A nanobody against Filamin-A, swap by swap

The surface this nanobody covers on Filamin-A from Entomobryomorpha is a short, largely hydrophobic helical stretch and the strands beside it, which offer exposed backbone for hydrogen bonds. Every structure and effect described here comes from computational prediction, with no experimental confirmation.

Target sequence: MIFATGRALREGTARGQNNFKLFVENPADELDVCLHLDVGIEGPGKSQLTTQNFGNGTISVNYRVAKEGPYIINVTYQGKHVAGSPFHIKVR

Starting nanobody: QVQLQESGGGLVQAGGSLRLSCAASEHISNIKALGWFRQAPGKEREFVAAILTILDLPYYADSVKGRFTISRDNAKRTQYLQMSSLKPEDTAVYYCAAGRSARGYYRPESYDYWGQGTQVTVSS

Here is the predicted structure of the unmutated complex.
């Protein structure tokens, strides 16, 4: 089961650190997850997104964006959105 | 322009250890694989190790399995190759790479960014 949670999936701060969690629970095939799980951010300004795996299928996702405005975070597995994705965020 | 820069190469006696580092000059979005390759004179560039970033899954060529460890430090935009129990056969130029696809992580053609290489020489 793949899902994401956190306040940063609804609102963020421009030029600040924004963090949410992505959970990959009991994957049947870890390689398949690496091949087909995609996390991205799009919006009016330049963006950076990084991931850090803490183990146990918990992934910390950090994003930074240069401009205020509406952004979209897409979390897809095998081309299909996970629950709640696309996430519409307001960056101040 | 993004640049990858290897460091940590050198001359070492057989049985010794080296740690290679590879730093990116700036953040690269959507990187799904980080890899190390090597090339000895007169041979093709061969796969050494890769880490698939979503789950931090490591993969190794059979010739280095159990002796080499790949890792990364995202805050420093750096990947590492810890090499232990080095053999003369490990002598080569080592290249780091980063790619936006995890598919084909063992193939040089699958990587989008490359370092210039660092020489590792293992003496008897």
């Amino acid at each position: 089961m793949i899902f994401a949670t956190g306040r940063a999936l609804r609102e963020g701060t421009a030029r600040g650190q924004n963090n949410f969690k992505l959970f990959v629970e009991n994957p049947a095939d870890e390689l398949d997850v690496c091949l087909h799980l995609d996390v991205g951010i799009e919006g009016p300004g330049k963006s950076q997104l990084t991931t850090q795996n803490f183990g146990n299928g918990t992934i910390s996702v950090n994003y930074r964006v240069a401009k205020e405005g509406p952004y979209i975070i897409n979390v897809t597995y095998q081309g299909k959105h996970v629950a709640g994705s696309p996430f519409h965020i307001k960056v101040r | 322009q993004v640049q990858l820069q290897e460091s940590g190469g050198g001359l070492v006696q057989a049985g010794g250890s080296l740690r290679l580092s590879c730093a990116a000059s700036e953040h690269i979005s959507n990187i799904k694989a980080l890899g190390w390759f090597r090339q000895a004179p007169g041979k093709e560039r061969e796969f050494v190790a890769a880490i698939l970033t979503i789950l931090d899954l490591p993969y190794y060529a059979d010739s280095v399995k159990g002796r080499f460890t790949i890792s990364r430090d995202n805050a420093k935009r750096t990947q590492y190759l810890q090499m232990s129990s080095l053999k003369p056969e490990d002598t080569a130029v080592y290249y780091c790479a980063a790619g936006r696809s995890a598919r084909g992580y063992y193939r040089p053609e699958s990587y989008d960014y490359w370092g210039q290489g660092t020489q590792v020489t293992v003496s008897s």

Numbering runs sequentially along each chain, without an antibody scheme. At the start, the binder's CDR2 lies against the target's helix around C34, CDR1 touches the helix end and the strands, and CDR3 meets L35 and H36. Each candidate is compared with the baseline, the best design so far.

With K32N in CDR1, the binder is predicted to hold the target less firmly. The lysine hydrogen-bonds to the backbone of target C34, L35 and L37 and forms a salt bridge with D38. Asparagine, shorter and uncharged, makes no steady contact, and new backbone bonds elsewhere apparently do not compensate.

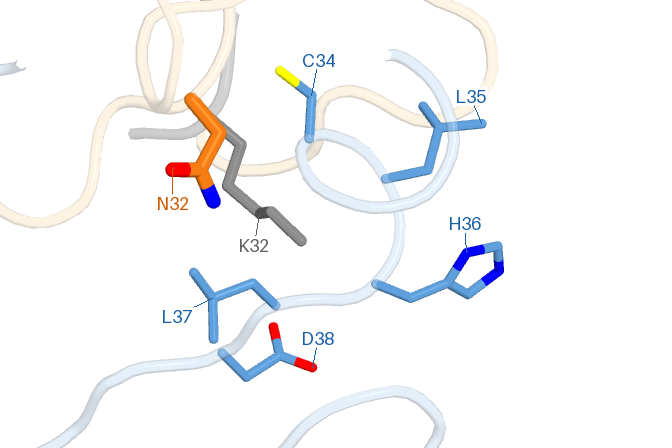
K32N near target C34, L35, L37 and D38, with the old side chain gray, the new one orange and target residues blue. These views use one predicted model apiece and draw its polar contacts as dashes; the text counts only contacts that most of the models share.

The candidate pairing L57Y in CDR2 with A102F in CDR3 behaves as a badly compromised binder in the model. Binder L57 packs against target E30 and C34, and A102 against L35; with both rings installed, no reliable pose emerges. Crowding is plausible, but either swap could be responsible.

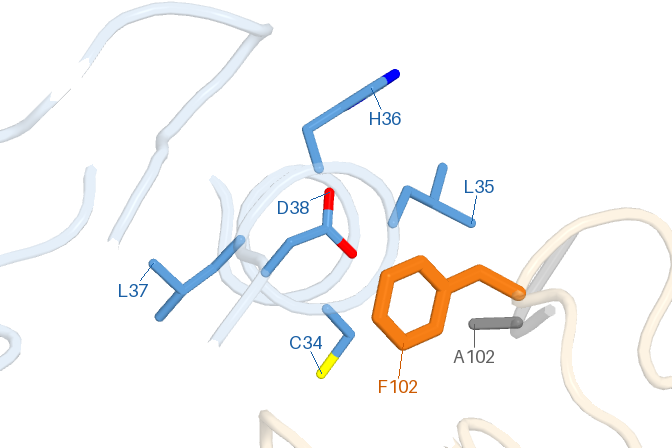
A102F laid onto the baseline pose, near target C34, L35 and H36.

Once N30E in CDR1 and R103V in CDR3 are in the sequence, predicted affinity is much lower. Binder N30 only grazes target V39, while R103 hydrogen-bonds to H36, which a valine side chain cannot do. The complex becomes too uncertain to separate the two effects.

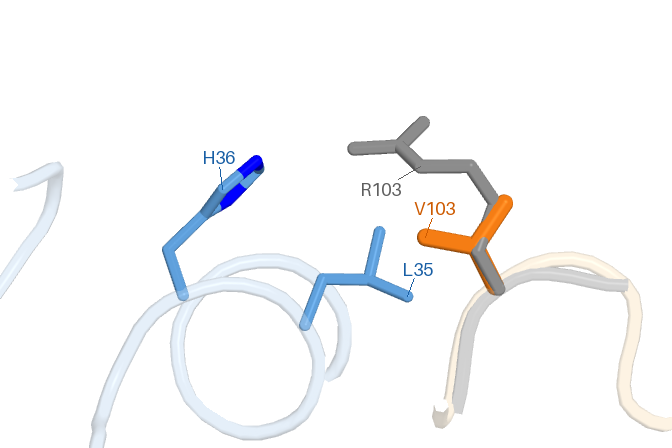
R103V laid onto the baseline pose, near target L35 and H36.

My guess from the modelling is that A102V alone greatly weakens binding. Valine still touches target L35, but binder K32 loses its bonds to C34 and L37, and binder L55 leaves V24. Even a little extra bulk here seems to unseat the neighbouring loops.

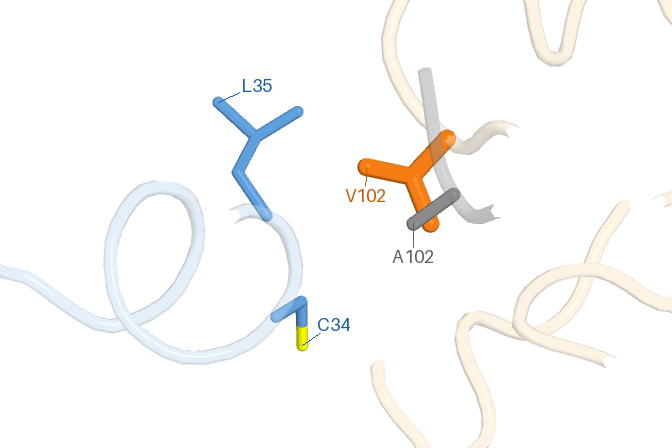
A102V beside target C34 and L35.

With R103G, the modelled binder holds the target far less firmly. Glycine removes the side chain that bonds to target H36, and the model finds no convincing placement. This single swap suggests that the arginine matters, although glycine may also loosen CDR3.

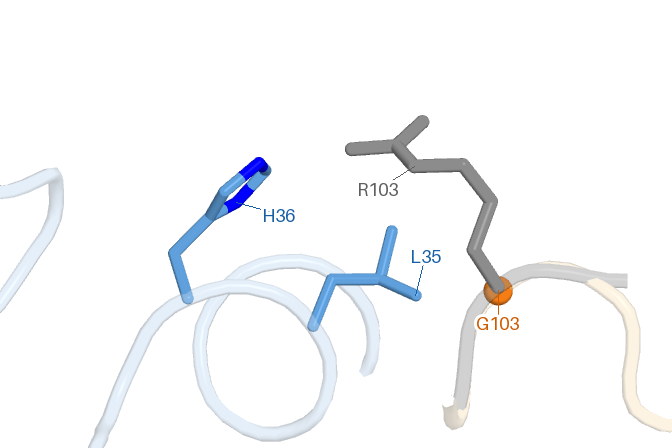
R103G laid onto the baseline pose, near target L35 and H36.

Candidate S110A, in CDR3, is predicted to be about equivalent to the baseline. Neither serine nor alanine steadily touches the target, so the hydroxyl appears dispensable. The starting design remains the baseline.

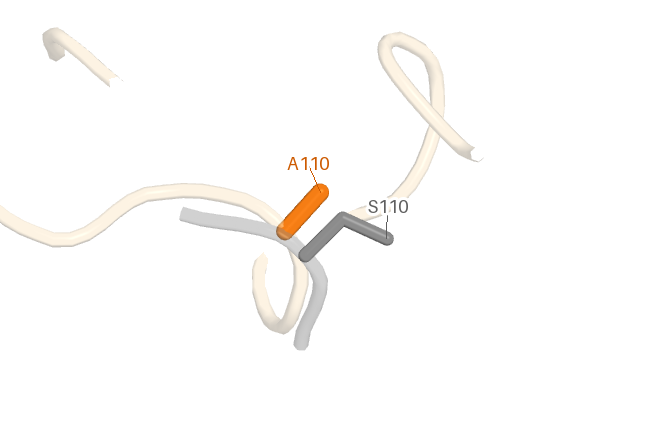
S110A, with no target residue close enough to draw.

Once L55A is in CDR2, expected affinity is much lower. The leucine packs against target V24, E30, V33 and C34, while its backbone bonds to N53. Alanine yields no dependable pose, probably because a methyl group cannot cover that patch.

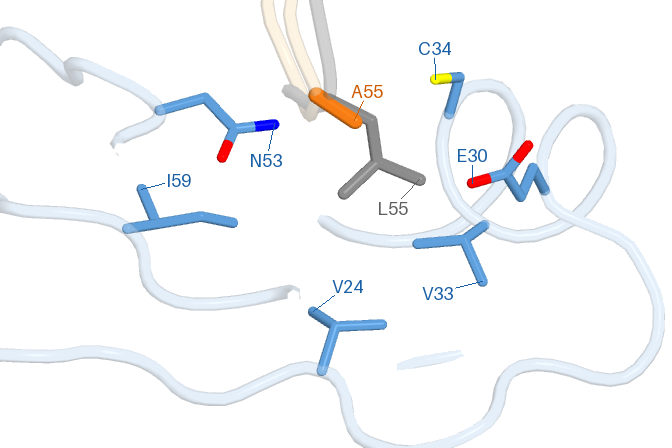
L55A laid onto the baseline pose, near target V24, E30, V33, C34 and N53.

My reading of the prediction is that K32R in CDR1, together with Y105W in CDR3, strengthens binding. Arginine gives up the lysine's hydrogen bonds and salt bridge, merely brushing target L37 and V39. Tryptophan lightly touches target L31, where tyrosine had no steady contact. Meanwhile, binder S29 packs against Q48, and both S29 and N30 bond to the backbone of target L49. This strand pairing may explain the gain, but neither swap can be credited alone. Both enter the baseline.

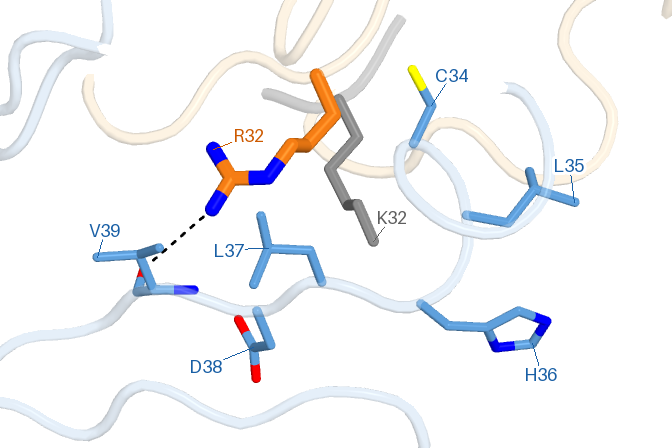
K32R near target C34, L35, L37, D38 and V39.

With L52F in CDR2, the binder is expected to hold the target far less firmly. Leucine touches only target C34, whereas phenylalanine also reaches L31 and L35, and binder R32 gains backbone bonds. However, binder S29 leaves Q48 and L55 loses its bond to N53. The ring may shift the loops, though the contacts hardly explain so large a drop.

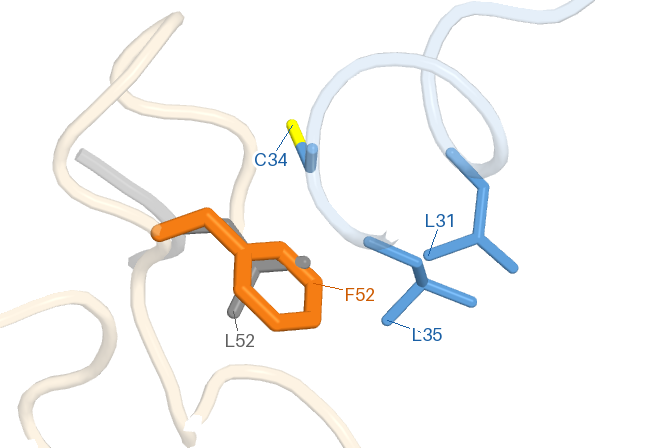
L52F beside target L31, C34 and L35.

The candidate carrying I54T and L57Q, both in CDR2, is a severely compromised binder in the model. Both original side chains pack against target C34, and L57 also against E30. No trustworthy pose remains, suggesting that this patch tolerates polar replacements poorly, at least together.

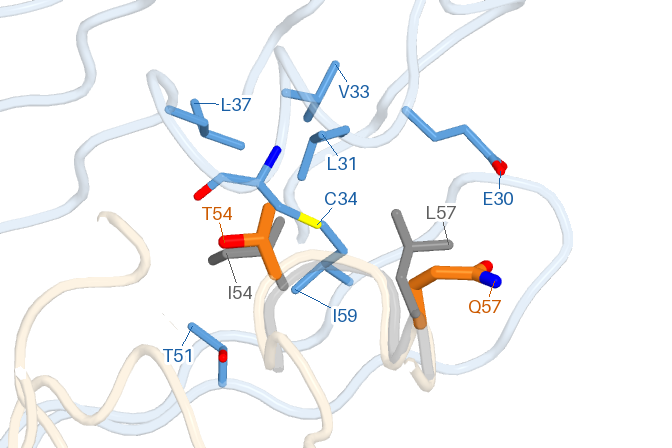
I54T and L57Q laid onto the baseline pose, near target E30, C34 and L37.

Once L55I is in the sequence, computed affinity is much lower. Leucine's packing against target E30, V33 and C34 gives way to an unresolved complex. Isoleucine is the same size but branches nearer the backbone, so shape appears to matter as well as hydrophobicity.

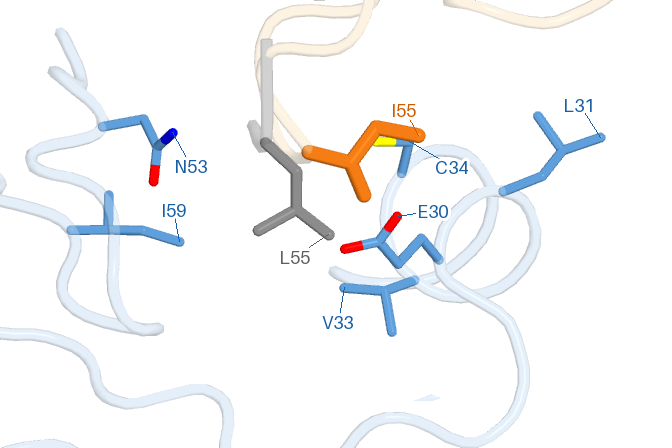
L55I laid onto the baseline pose, near target E30, V33, C34 and N53.

Going by the model, I expect I54L with L55A to weaken binding greatly. Binder position 54 extends its packing from target C34 to L37 and T51 and gains a backbone bond to N53. Alanine at 55 keeps only E30, and binder L57 loses C34. Since L55A was damaging alone, it is the likelier cause.

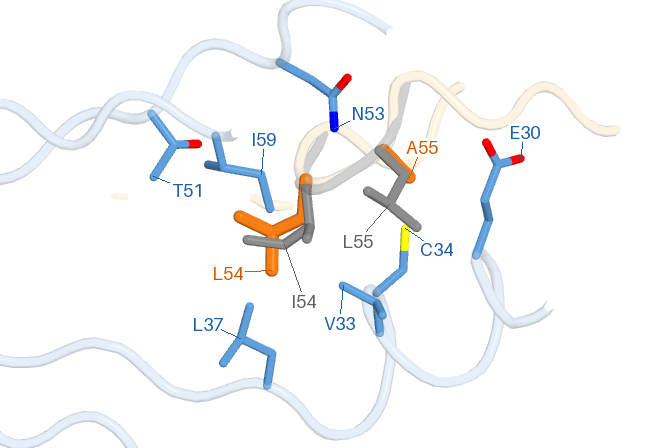
I54L and L55A near target E30, C34, L37, T51 and N53.

With N30D in CDR1 and L55Y in CDR2, the binder's predicted hold is far weaker. In the baseline, N30 pairs with the backbone of target L49 and L55 rests against the helix; the candidate has no credible pose. Tyrosine may be too bulky, though the added charge could also contribute.

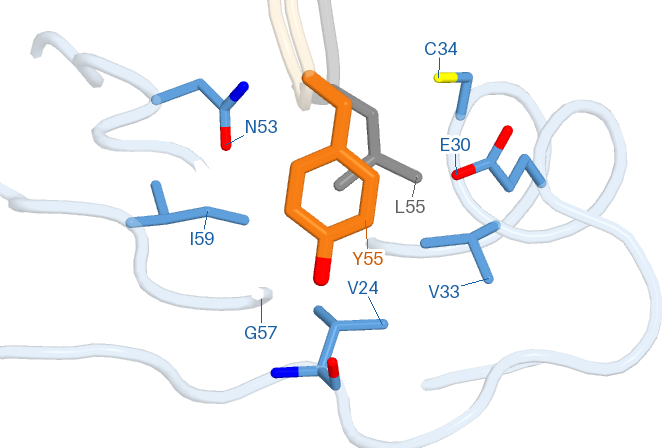
L55Y laid onto the baseline pose, near target E30, V33, C34 and N53.

The candidate combining S29N and R32K in CDR1 is modelled as roughly equivalent to the baseline. Lysine recovers its bonds to target C34, L35, L37 and D38. Asparagine bonds to the backbone of S47 instead of L49, and binder N30 also loses L49. The gains and losses seem to cancel, and neither swap is kept.

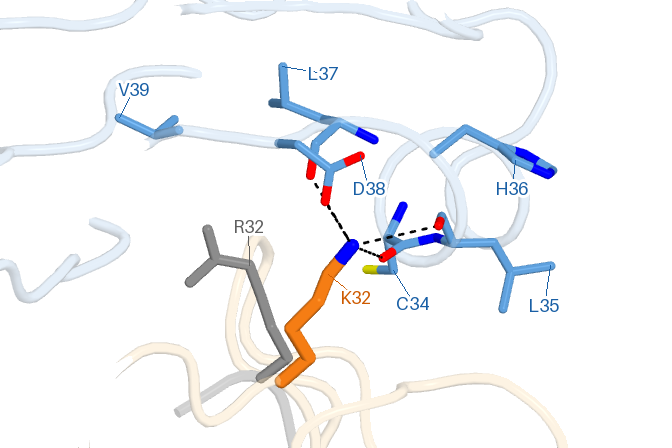
R32K near target C34, L35, L37 and D38.

Once S29D is in CDR1, predicted affinity is essentially unchanged. Aspartate keeps serine's bond to the backbone of target L49, but the packing against Q48 and binder N30's bond to L49 disappear. This position seems tolerant of small polar residues, and the baseline stays.

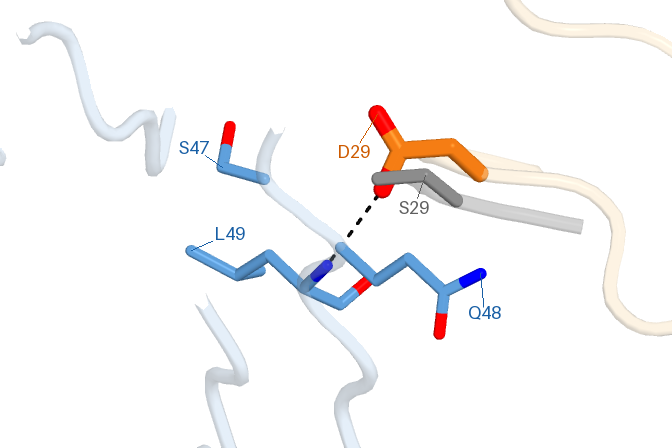
S29D beside target S47, Q48 and L49.

My guess from the computed complex is that I54L alone strengthens binding. Isoleucine packs only against target C34, while leucine also reaches L37, T51 and I59. Branching farther from the backbone probably lets it fill the space between helix and strands, this time with binder L55 intact. The swap joins the baseline.

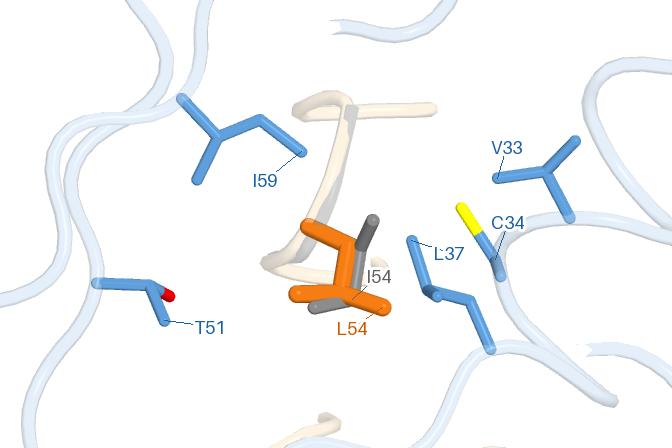
I54L among target V33, C34, L37, T51 and I59.

With R32W in CDR1 and A102Y in CDR3, the binder is predicted to hold the target far less firmly. Binder R32 skims target L37, V39 and T51, and A102 skims C34 and L35. The two rings leave no reliable pose. This fits limited room at 102, though the tryptophan's share is unknown.

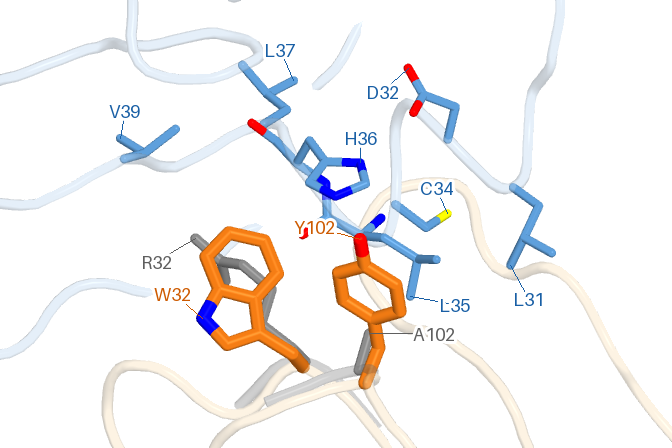
A102Y and R32W laid onto the baseline pose, near target C34, L35, L37 and V39.

The best design overall carries K32R, I54L and Y105W. It is predicted to bind far better than the starting nanobody, and its interface is modelled with confidence.

Final nanobody: QVQLQESGGGLVQAGGSLRLSCAASEHISNIRALGWFRQAPGKEREFVAAILTLLDLPYYADSVKGRFTISRDNAKRTQYLQMSSLKPEDTAVYYCAAGRSARGWYRPESYDYWGQGTQVTVSS

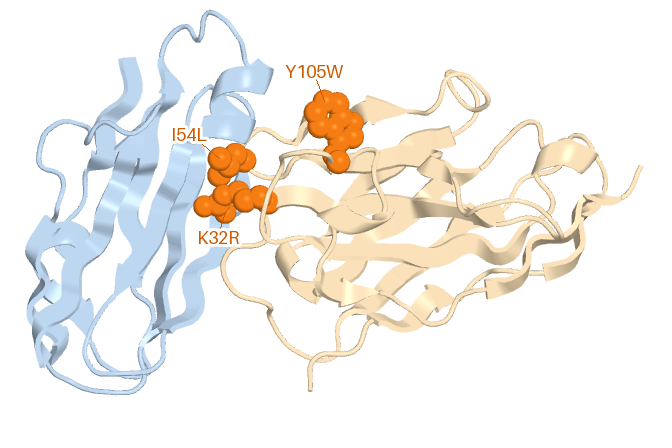
The final complex, with the target pale blue, the binder pale orange and side chains that differ from the start as orange spheres.

The predictions favor a binder that surrounds target C34 with CDR2 leucines at 52, 54, 55 and 57. Leucine at 54 reaches toward the strands, while 55 appears especially demanding, since smaller, differently branched and aromatic replacements all occur in much poorer candidates. In CDR3, they favor a small alanine at 102 beside target L35 and an arginine at 103 bonding to H36.

In CDR1, the predictions favor polar residues at 29 and 30 along the strand around target L49, and a long, positively charged side chain at 32. Arginine there is supported only together with W105, which ends up against target L31. Avoid a short side chain at 32 and extra bulk at 52 or 102, and be wary of making 54 and 57 polar together. Added contacts alone do not guarantee better predicted binding.